# Designing a minibinder for a Bacillota single-stranded DNA-binding protein

The target is a single-stranded DNA-binding protein from Bacillota, of a family that coats exposed DNA during replication and repair. Its site is a β-sheet face and the loops beside it.

Target sequence: MNLVVLYGRLTKDPELRYSQNGTPSCFTSVAVNRPISKEKRQEAEANGQPTADFIGIKAFGKTAEMLANYFSKGNRIAIEGRITTGSYDKNGQTIYTTDVVVSRVHFIESAKENGGGSNQGFAPQDNNAGYYPIDNSEVPF

Starting design, a 66-residue minibinder: SELEKYSLAELYRELYLANGLIRYWQRELRAETDKEDRRGYRIVIMIFRRYARALRAEIARQRAAQ

Modelled complex:
């Protein structure tokens, strides 16, 4: 099984690009808070030390368009994806890559923070649980 | 479904792990006070619950086929 779930904030505006065949792609990164105590976080912040990991994400097709059209730097985001690997040749050297490829995007911030319409680019992700309030607050813990 | 490729033993293992992740994020949610971050943590929990439901459905399907 290969599943990645990230929750955090976008570090930069998504960059939309197109292949020769017109396939859209998008690259950005997610700042994910490190699992440290409030005390350690406050100490790190006071000392100018990082408190988050910055994880690059890639999207293709309609998911790429959704990211580029409806998300900006600093927005909260949750994603589902997978780890992918690749390689390419540069000056006779093989360069190996490891990437997070997004399969599903979830909105965290309300429509009022988006300033947009209620239908802005949820692809048919079933019930759009990430965009609408979570209905399962009554599920036993 | 992609889950049909796995054995019952593998499916039960994945379900155990998914339930462990749900419990972990439920603890994080209880400790979090920021309303937007709490919403984010509920979404993470929902993602793993959806995955756990898919695992249970495939387990039931394979058991019924045997």
């Amino acid at each position: 099984m290969n599943l990645v779930v990230l929750y955090g904030r976008l570090t930069k505006d998504p960059e939309l690009r197109y292949s020769q065949n017109g396939t859209p792609s998008c690259f950005t990164s997610v700042a994910v808070n490190r699992p440290i105590s409030k005390e350690k976080r406050q100490e790190a912040e006071a000392n100018g030390q990082p408190t988050a990991d910055f994880i690059g994400i890639k999207a293709f097709g309609k998911t790429a368009e959704m990211l580029a059209n409806y998300f900006s730097k600093g927005n909260r985001i949750a994603i589902e994806g997978r780890i992918t690997t690749g390689s390419y040749d540069k000056n006779g050297q093989t360069i190996y890559t490891t990437d997070v490829v997004v399969s599903r995007v979830h909105f965290i911030e309300s429509a009022k923070e988006n300033g947009g319409g209620s239908n802005q680019g949820f692809a048919p992700q079933d019930n759009n649980a990430g965009y609408y309030p979570i209905d399962n607050s009554e599920v036993p813990f | 479904s992609e889950l049909e490729k796995y054995s019952l033993a593998e499916l039960y293992r994945e379900l155990y792990l998914a339930n462990g992740l749900i419990r972990y994020w439920q603890r994080e949610l209880r400790a979090e006070t920021d309303k937007e971050d709490r919403r984010g943590y509920r979404i993470v929990i929902m993602i793993f619950r959806r995955y756990a439901r898919a695992l249970r459905a495939e387990i039931a399907r394979q058991r019924a086929a045997q």

The binder's second helix lies across target Val5, Tyr7 and His106, with target Arg76 near its start and Met1, Glu80 and Arg104 further along. Every structure and outcome here is a computational prediction, not a measurement. Each trial mutates the reference, the best binder so far, and is compared with it.

## 1. What does R39E+R42Y+M46I+R53Q do?

The design ranks worse. In a shifted pose, binder Glu39 trades Arg39's hydrogen bond to the target's Ile108 backbone for bonds to Glu109 and Ser110. Binder Tyr42 and Ile46 reach target Tyr132, while position 53 stays unengaged. Binder Ile43 loses target Ile108, which may outweigh the additions, but no single mutation can be blamed.

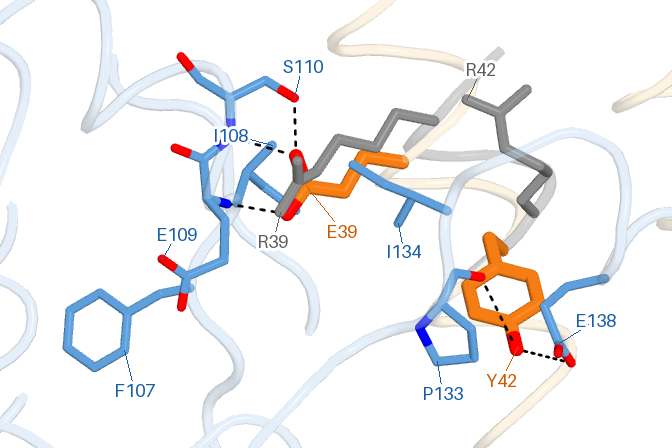
R39E and R42Y near target Ile108, Glu109, Ser110 and Pro133, with old side chains gray, new ones orange and target residues blue. Throughout, dashed lines are the polar contacts of just the one model drawn; some don't hold up in repeat predictions, and the text doesn't count them.

## 2. How does Y6K+E14D+D34S+E36K compare?

It ranks about the same and is not kept. The pose moves, binder Ser34 gives up Asp34's salt bridge to target Arg76, and Lys36 brings a positive charge near that arginine while packing against it and target Glu109. Binder positions 6 and 14 meet target Met1 much as before. Gains and losses may cancel.

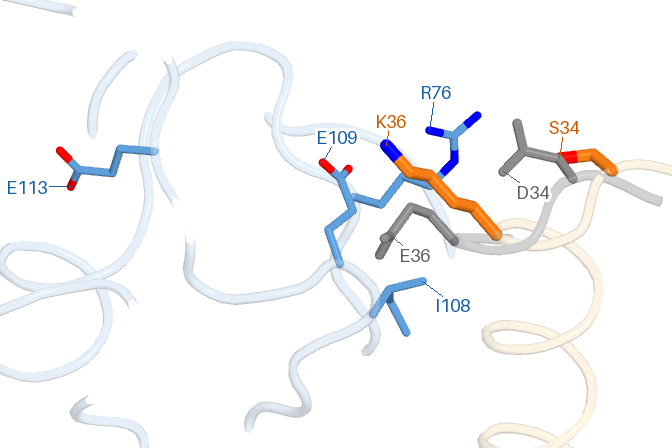
E36K and D34S beside target Arg76 and Glu109.

## 3. What follows from Y51L?

Predicted affinity is higher, and this becomes the reference. On the second helix, binder Tyr51 touches target Met1 and Leu3; Leu51 keeps only Met1, and the binder repositions. A compact hydrophobic side chain may let the helix settle more comfortably than a large ring does.

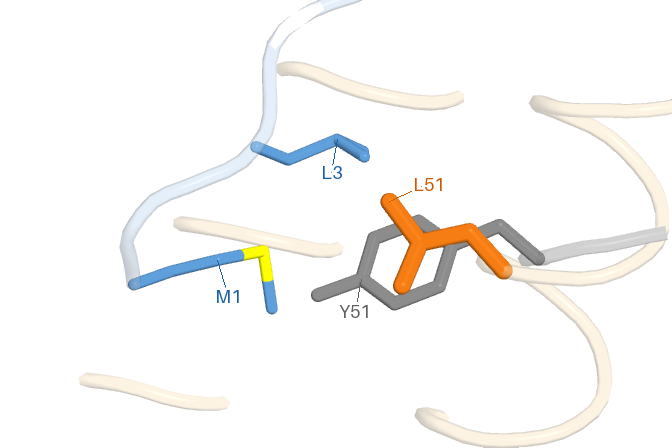
Y51L with target Met1 and Leu3.

## 4. And L51G at the same position?

The binder is less likely to bind, by the model, so leucine stays. Glycine has no side chain to offer target Met1, and binder Tyr6 also loses that methionine as the pose shifts. Lost hydrophobic packing and glycine's tendency to loosen helices are both plausible causes.

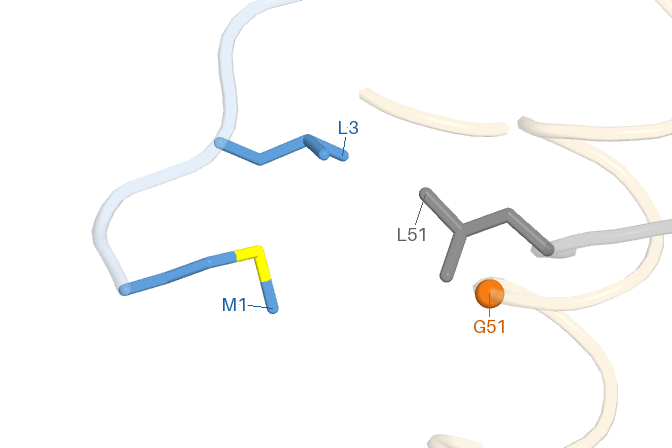
L51G with target Met1 and Leu3.

## 5. Does K35R matter?

The ranking is essentially unchanged, and the reference stands. Although the pose moves, neither lysine nor arginine at this spot early in the binder's second helix holds a target contact, and the charge is preserved.

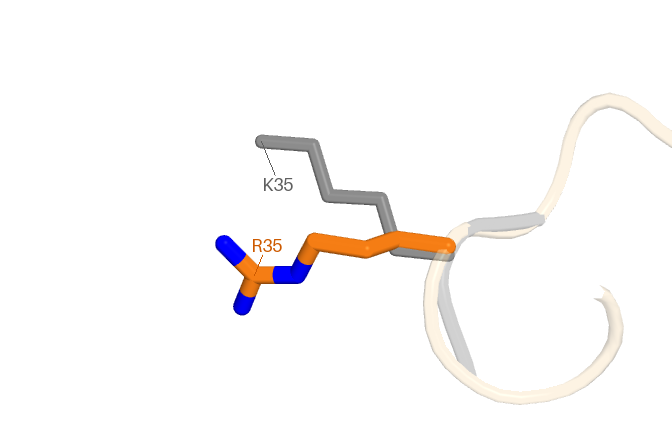
K35R, with the old binder laid onto the new pose and no target residue close enough to draw.

## 6. Where does D34Q+R39V+I47L+R50N lead?

This set is predicted to weaken binding. Binder Val39 and Leu47 keep their predecessors' packing partners in a shifted pose. Neutral Gln34 and Asn50, however, give up the salt bridges to target Arg76 and Glu80 respectively. Those losses are a reasonable suspect, though neither is tested alone.

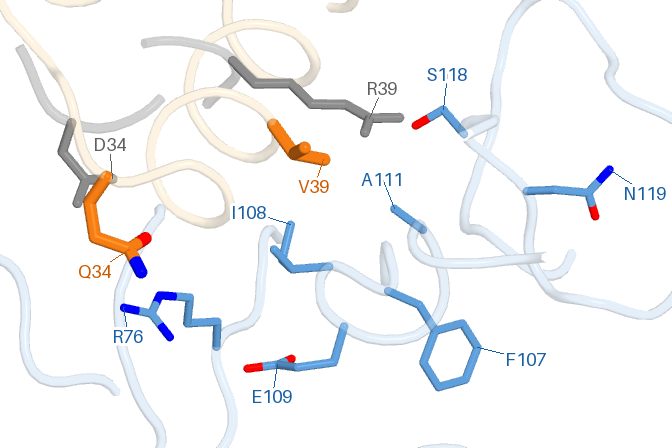
R39V and D34Q near target Ile108 and Arg76.

## 7. What happens with G40L?

The design ranks far worse, and the model can no longer place it confidently. Binder Gly40, in the second helix, only grazes target Tyr7 and Ile108. Its lack of a side chain probably lets the helix lie close to the sheet, in a space too tight for leucine.

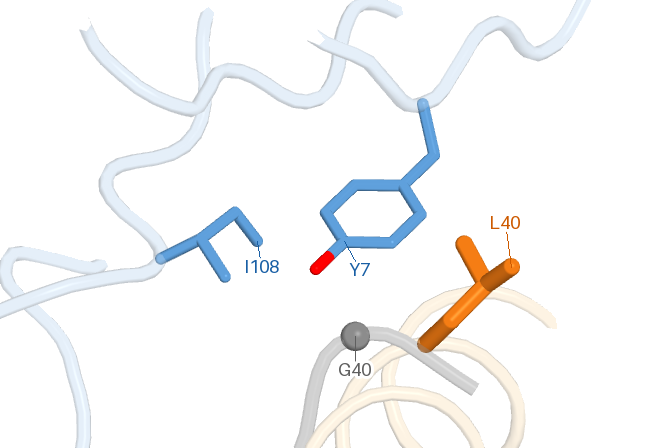
G40L with target Tyr7 and Ile108.

## 8. How does I43V fare?

It ranks better and is carried forward. Binder Val43 packs against target His106 and Ile108, just as isoleucine does, and binder Arg50 gains packing on target Arg104. Removing one methyl group may allow the helix a snugger seat.

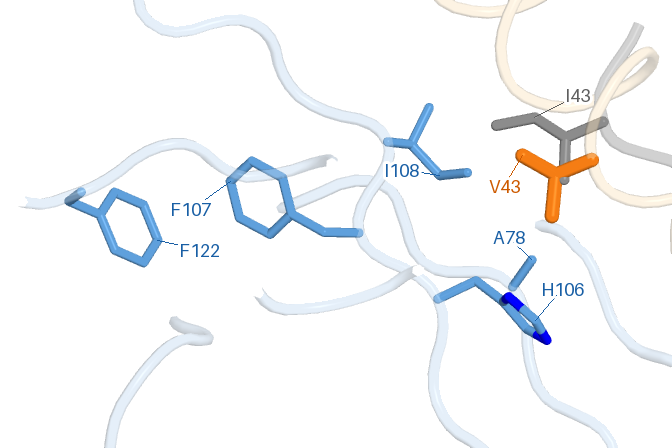
I43V with target His106 and Ile108.

## 9. What is the effect of F48L?

Predicted affinity is lower, so phenylalanine remains. Binder Phe48 rests on target Val5 in the sheet, whereas Leu48 finds no lasting partner. Leucine is hydrophobic too, but apparently lacks the ring's reach.

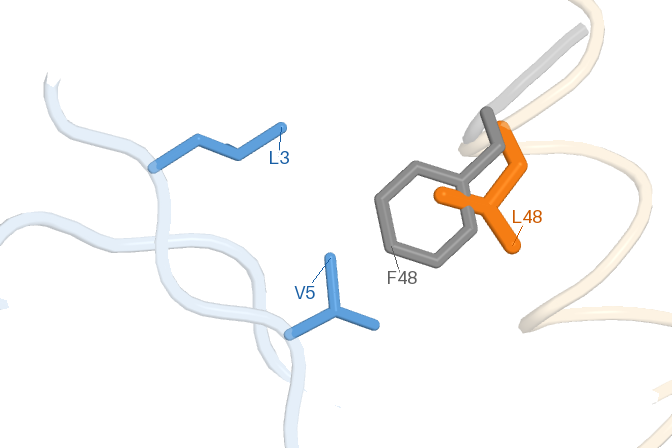
F48L with target Leu3 and Val5.

## 10. What about E36L?

By the model, this binder is more likely to bind, and it becomes the reference. Binder Glu36 packs on target Arg76 but lies near the like charge of target Glu109. Leu36 packs on both. It probably relieves repulsion while covering the nonpolar stems of these charged side chains.

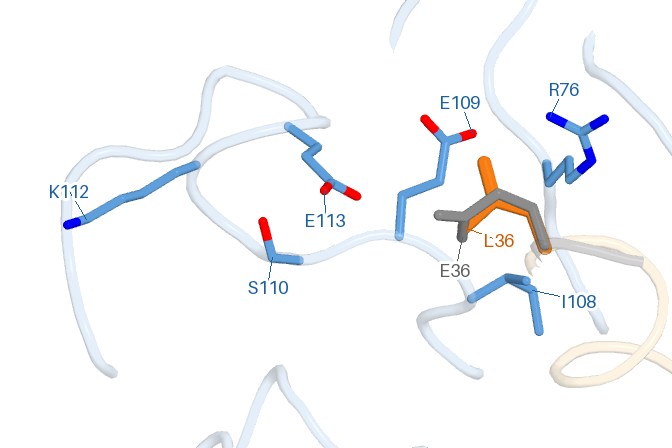
E36L with target Arg76 and Glu109.

## 11. What comes of E14D+T33S+L36F+M46A?

The combination ranks worse. Binder Asp14 and Phe36 retain the earlier partners, but Ser33 loses a faint touch on target Lys38, and Ala46 loses Met46's packing on target Asn128. Binder Tyr6 also leaves target Met1. Several small losses may add up.

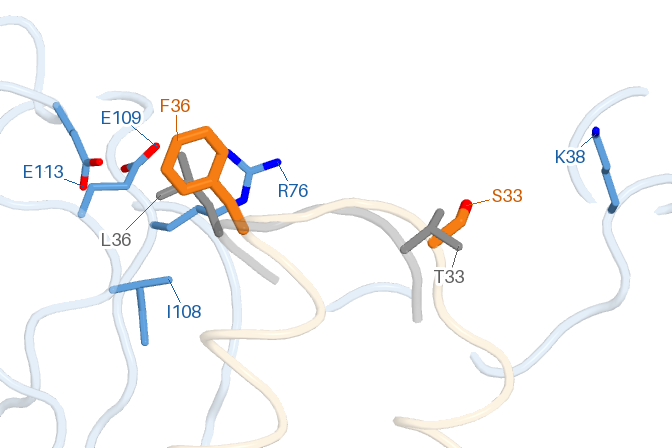
L36F and T33S near target Arg76, Glu109 and Lys38.

## 12. How does the model respond to E32R?

It predicts weaker binding. Glu32, in the loop between the binder's helices, forms a salt bridge with target Lys38, which a positive arginine cannot do. The pose shifts and binder Tyr6 loses target Met1. The broken charge pair is the likeliest cause.

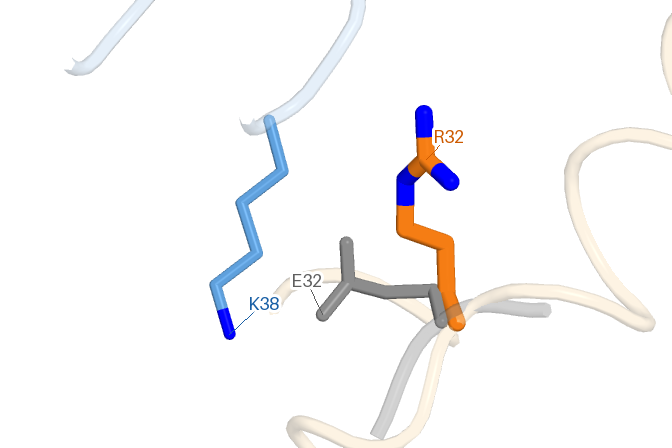
E32R with target Lys38.

## 13. What does the neighboring T33D do?

The ranking holds level, and threonine is retained. Binder Thr33 only brushes target Lys38. Aspartate could in principle pair with that lysine, but in the shifted pose it makes no stable contact.

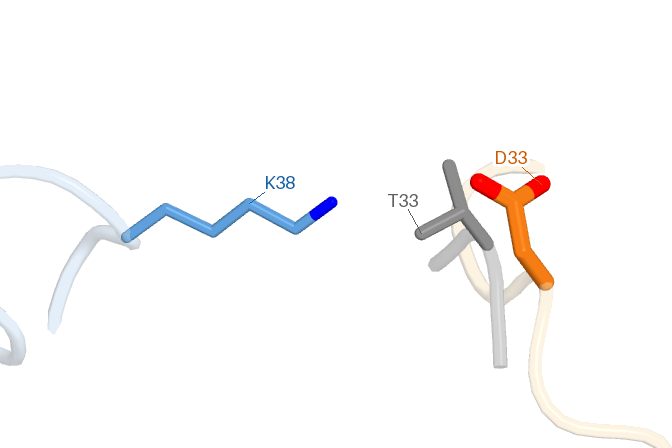
T33D with target Lys38.

## 14. How does E32I+D37E+V44T+R50W turn out?

Predicted affinity is far lower. Binder Ile32 and Trp50 forfeit the salt bridges to target Lys38 and Glu80, and polar Thr44 only skims target Val5, where valine packs. Binder Glu37 preserves the bonds to target Tyr7 and Arg76, but Leu36 loses target Glu109 as the pose changes. Weakening several anchors together probably explains the drop.

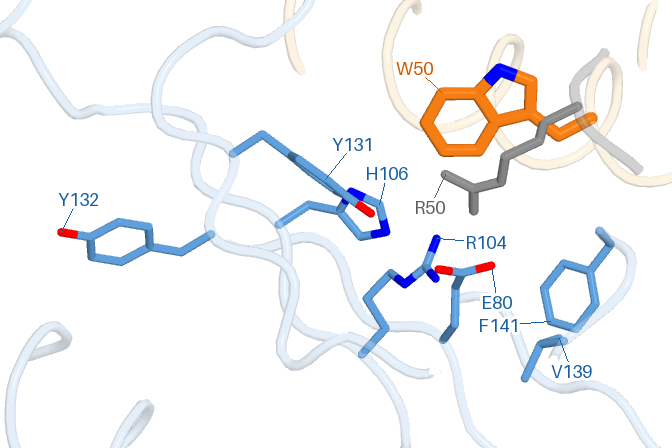
R50W among target Glu80, Arg104, His106 and Phe141.

## 15. What does K35R do in the present reference?

Again the ranking hardly moves, and the mutation is left out. Even with leucine now beside it, binder position 35 stays clear of the target with either side chain.

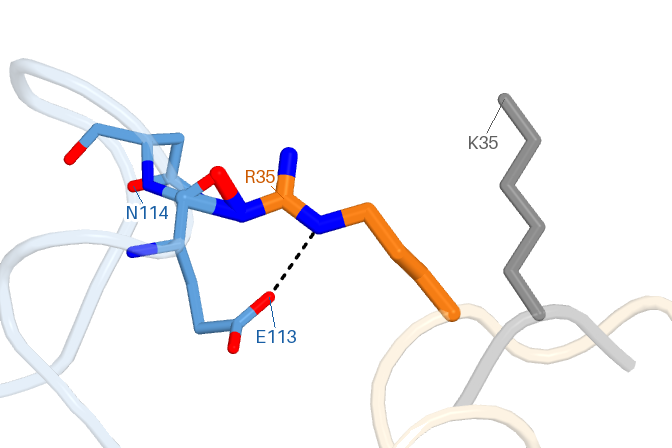
K35R near target Glu113 and Asn114.

## 16. What results from E14Y+K35R+Y41F+F48Y?

The set is predicted to strengthen binding, and all four mutations enter the reference. Binder Tyr14, on the first helix, still packs on target Met1, as do Phe41 on target Tyr7 and Tyr48 on target Val5. Binder Val44 gains contact with target Tyr7. Arg35 touches nothing and is neutral alone, so the benefit probably comes from the aromatic changes, though their shares are unknown.

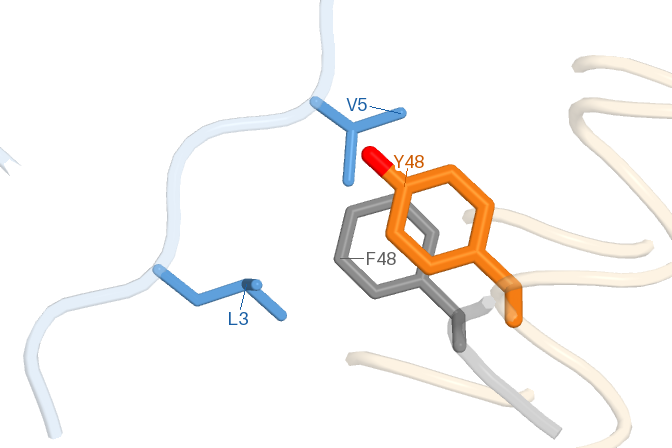
F48Y with target Leu3 and Val5.

## 17. Does E2R make a difference?

It ranks about level and is not adopted. At the binder's N-terminus, Glu2 grazes target Asn136, while Arg2 packs on target Val139. The shifted pose also brings binder Leu51 against target Phe141. These contacts with the target's tail, which is probably flexible, bring no evident gain.

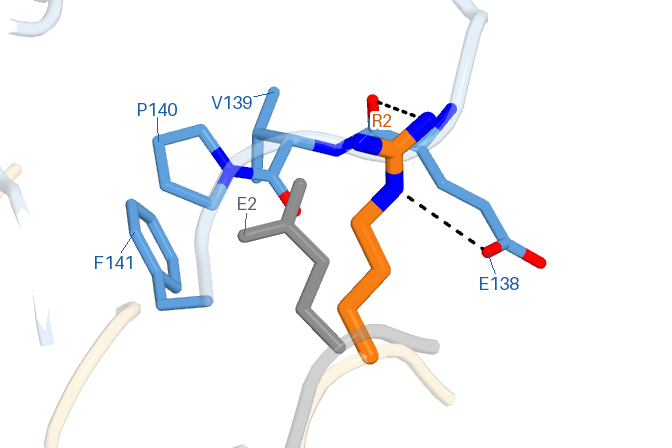
E2R near target Val139 and Phe141, with the old binder laid onto the new pose.

## 18. What does V43W bring?

The design ranks worse. Binder Trp43 keeps target His106 and Ile108 and adds a hydrogen bond to the target's Phe107 backbone, but the pose shifts and binder Val44 loses target Tyr7. Since valine outranks both isoleucine and tryptophan here, extra bulk seems to disturb the helix's seating.

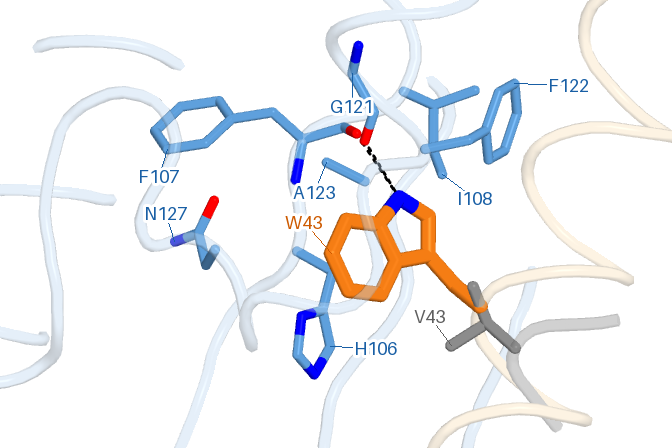
V43W with target His106, Phe107 and Ile108.

## 19. How does D37E+F41M+R50E+L51F perform?

It is less likely to bind, by the model, and is set aside. Binder Glu50 pairs with target Arg104 but now faces the like charge of target Glu80. Binder Glu37 keeps its bonds and Phe51 adds target Leu3, yet Met41 loses target Tyr7. The shifted pose also breaks binder Asp34's salt bridge to target Arg76 and Tyr6's hydrogen bond to the target's Met1 backbone. The cost cannot be assigned to one mutation.

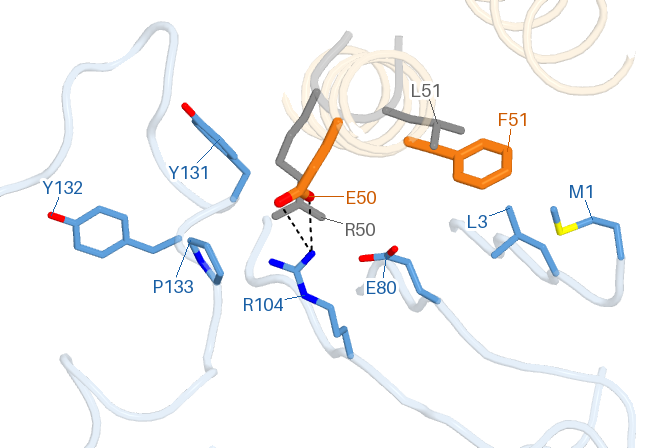
R50E and L51F near target Glu80, Arg104, Met1 and Leu3.

## What does this target want from a binder?

The best design comes from trial 16 and carries E14Y+K35R+E36L+Y41F+I43V+F48Y+Y51L. It ranks far better than the start, and its predicted interface is confident.

Final sequence: SELEKYSLAELYRYLYLANGLIRYWQRELRAETDRLDRRGFRVVIMIYRRLARALRAEIARQRAAQ

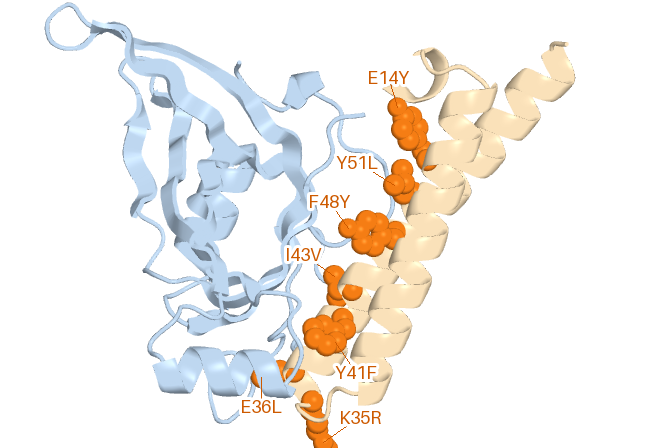
The whole final complex, with the target pale blue, the binder pale orange and side chains that differ from the start as orange spheres.

The predictions favor a helix lying close against the sheet, with side chains sized to fit. Binder position 40 does best left as glycine, and position 43 as a small valine against target His106 and Ile108. Binder Val44 and Ile47 fill out this face, the former on target Tyr7 and the latter on target Val5, Glu80 and His106. Aromatic rings suit binder position 48, over target Val5, and probably 41, on target Tyr7. Target Met1 is best met by leucine at binder position 51, alongside Tyr6 and Tyr14.

Around that core, the predictions favor leucine at binder position 36, against target Arg76 and Glu109, and an acid at 32 for target Lys38, although that salt bridge is not among the final model's steady contacts. The best design also keeps binder Asp34 and Asp37 for target Arg76, Arg39 for the target's Ile108 backbone, and Arg50 for target Glu80. Every design replacing Arg50 ranks worse, but always with other mutations present.

The model disfavors bulk at binder positions 40 and 43, too little side chain at 48 and 51, and a positive charge at 32. Extra contacts with the target's tail bring no predicted benefit in these trials, so the predictions favor preserving the fit on the sheet.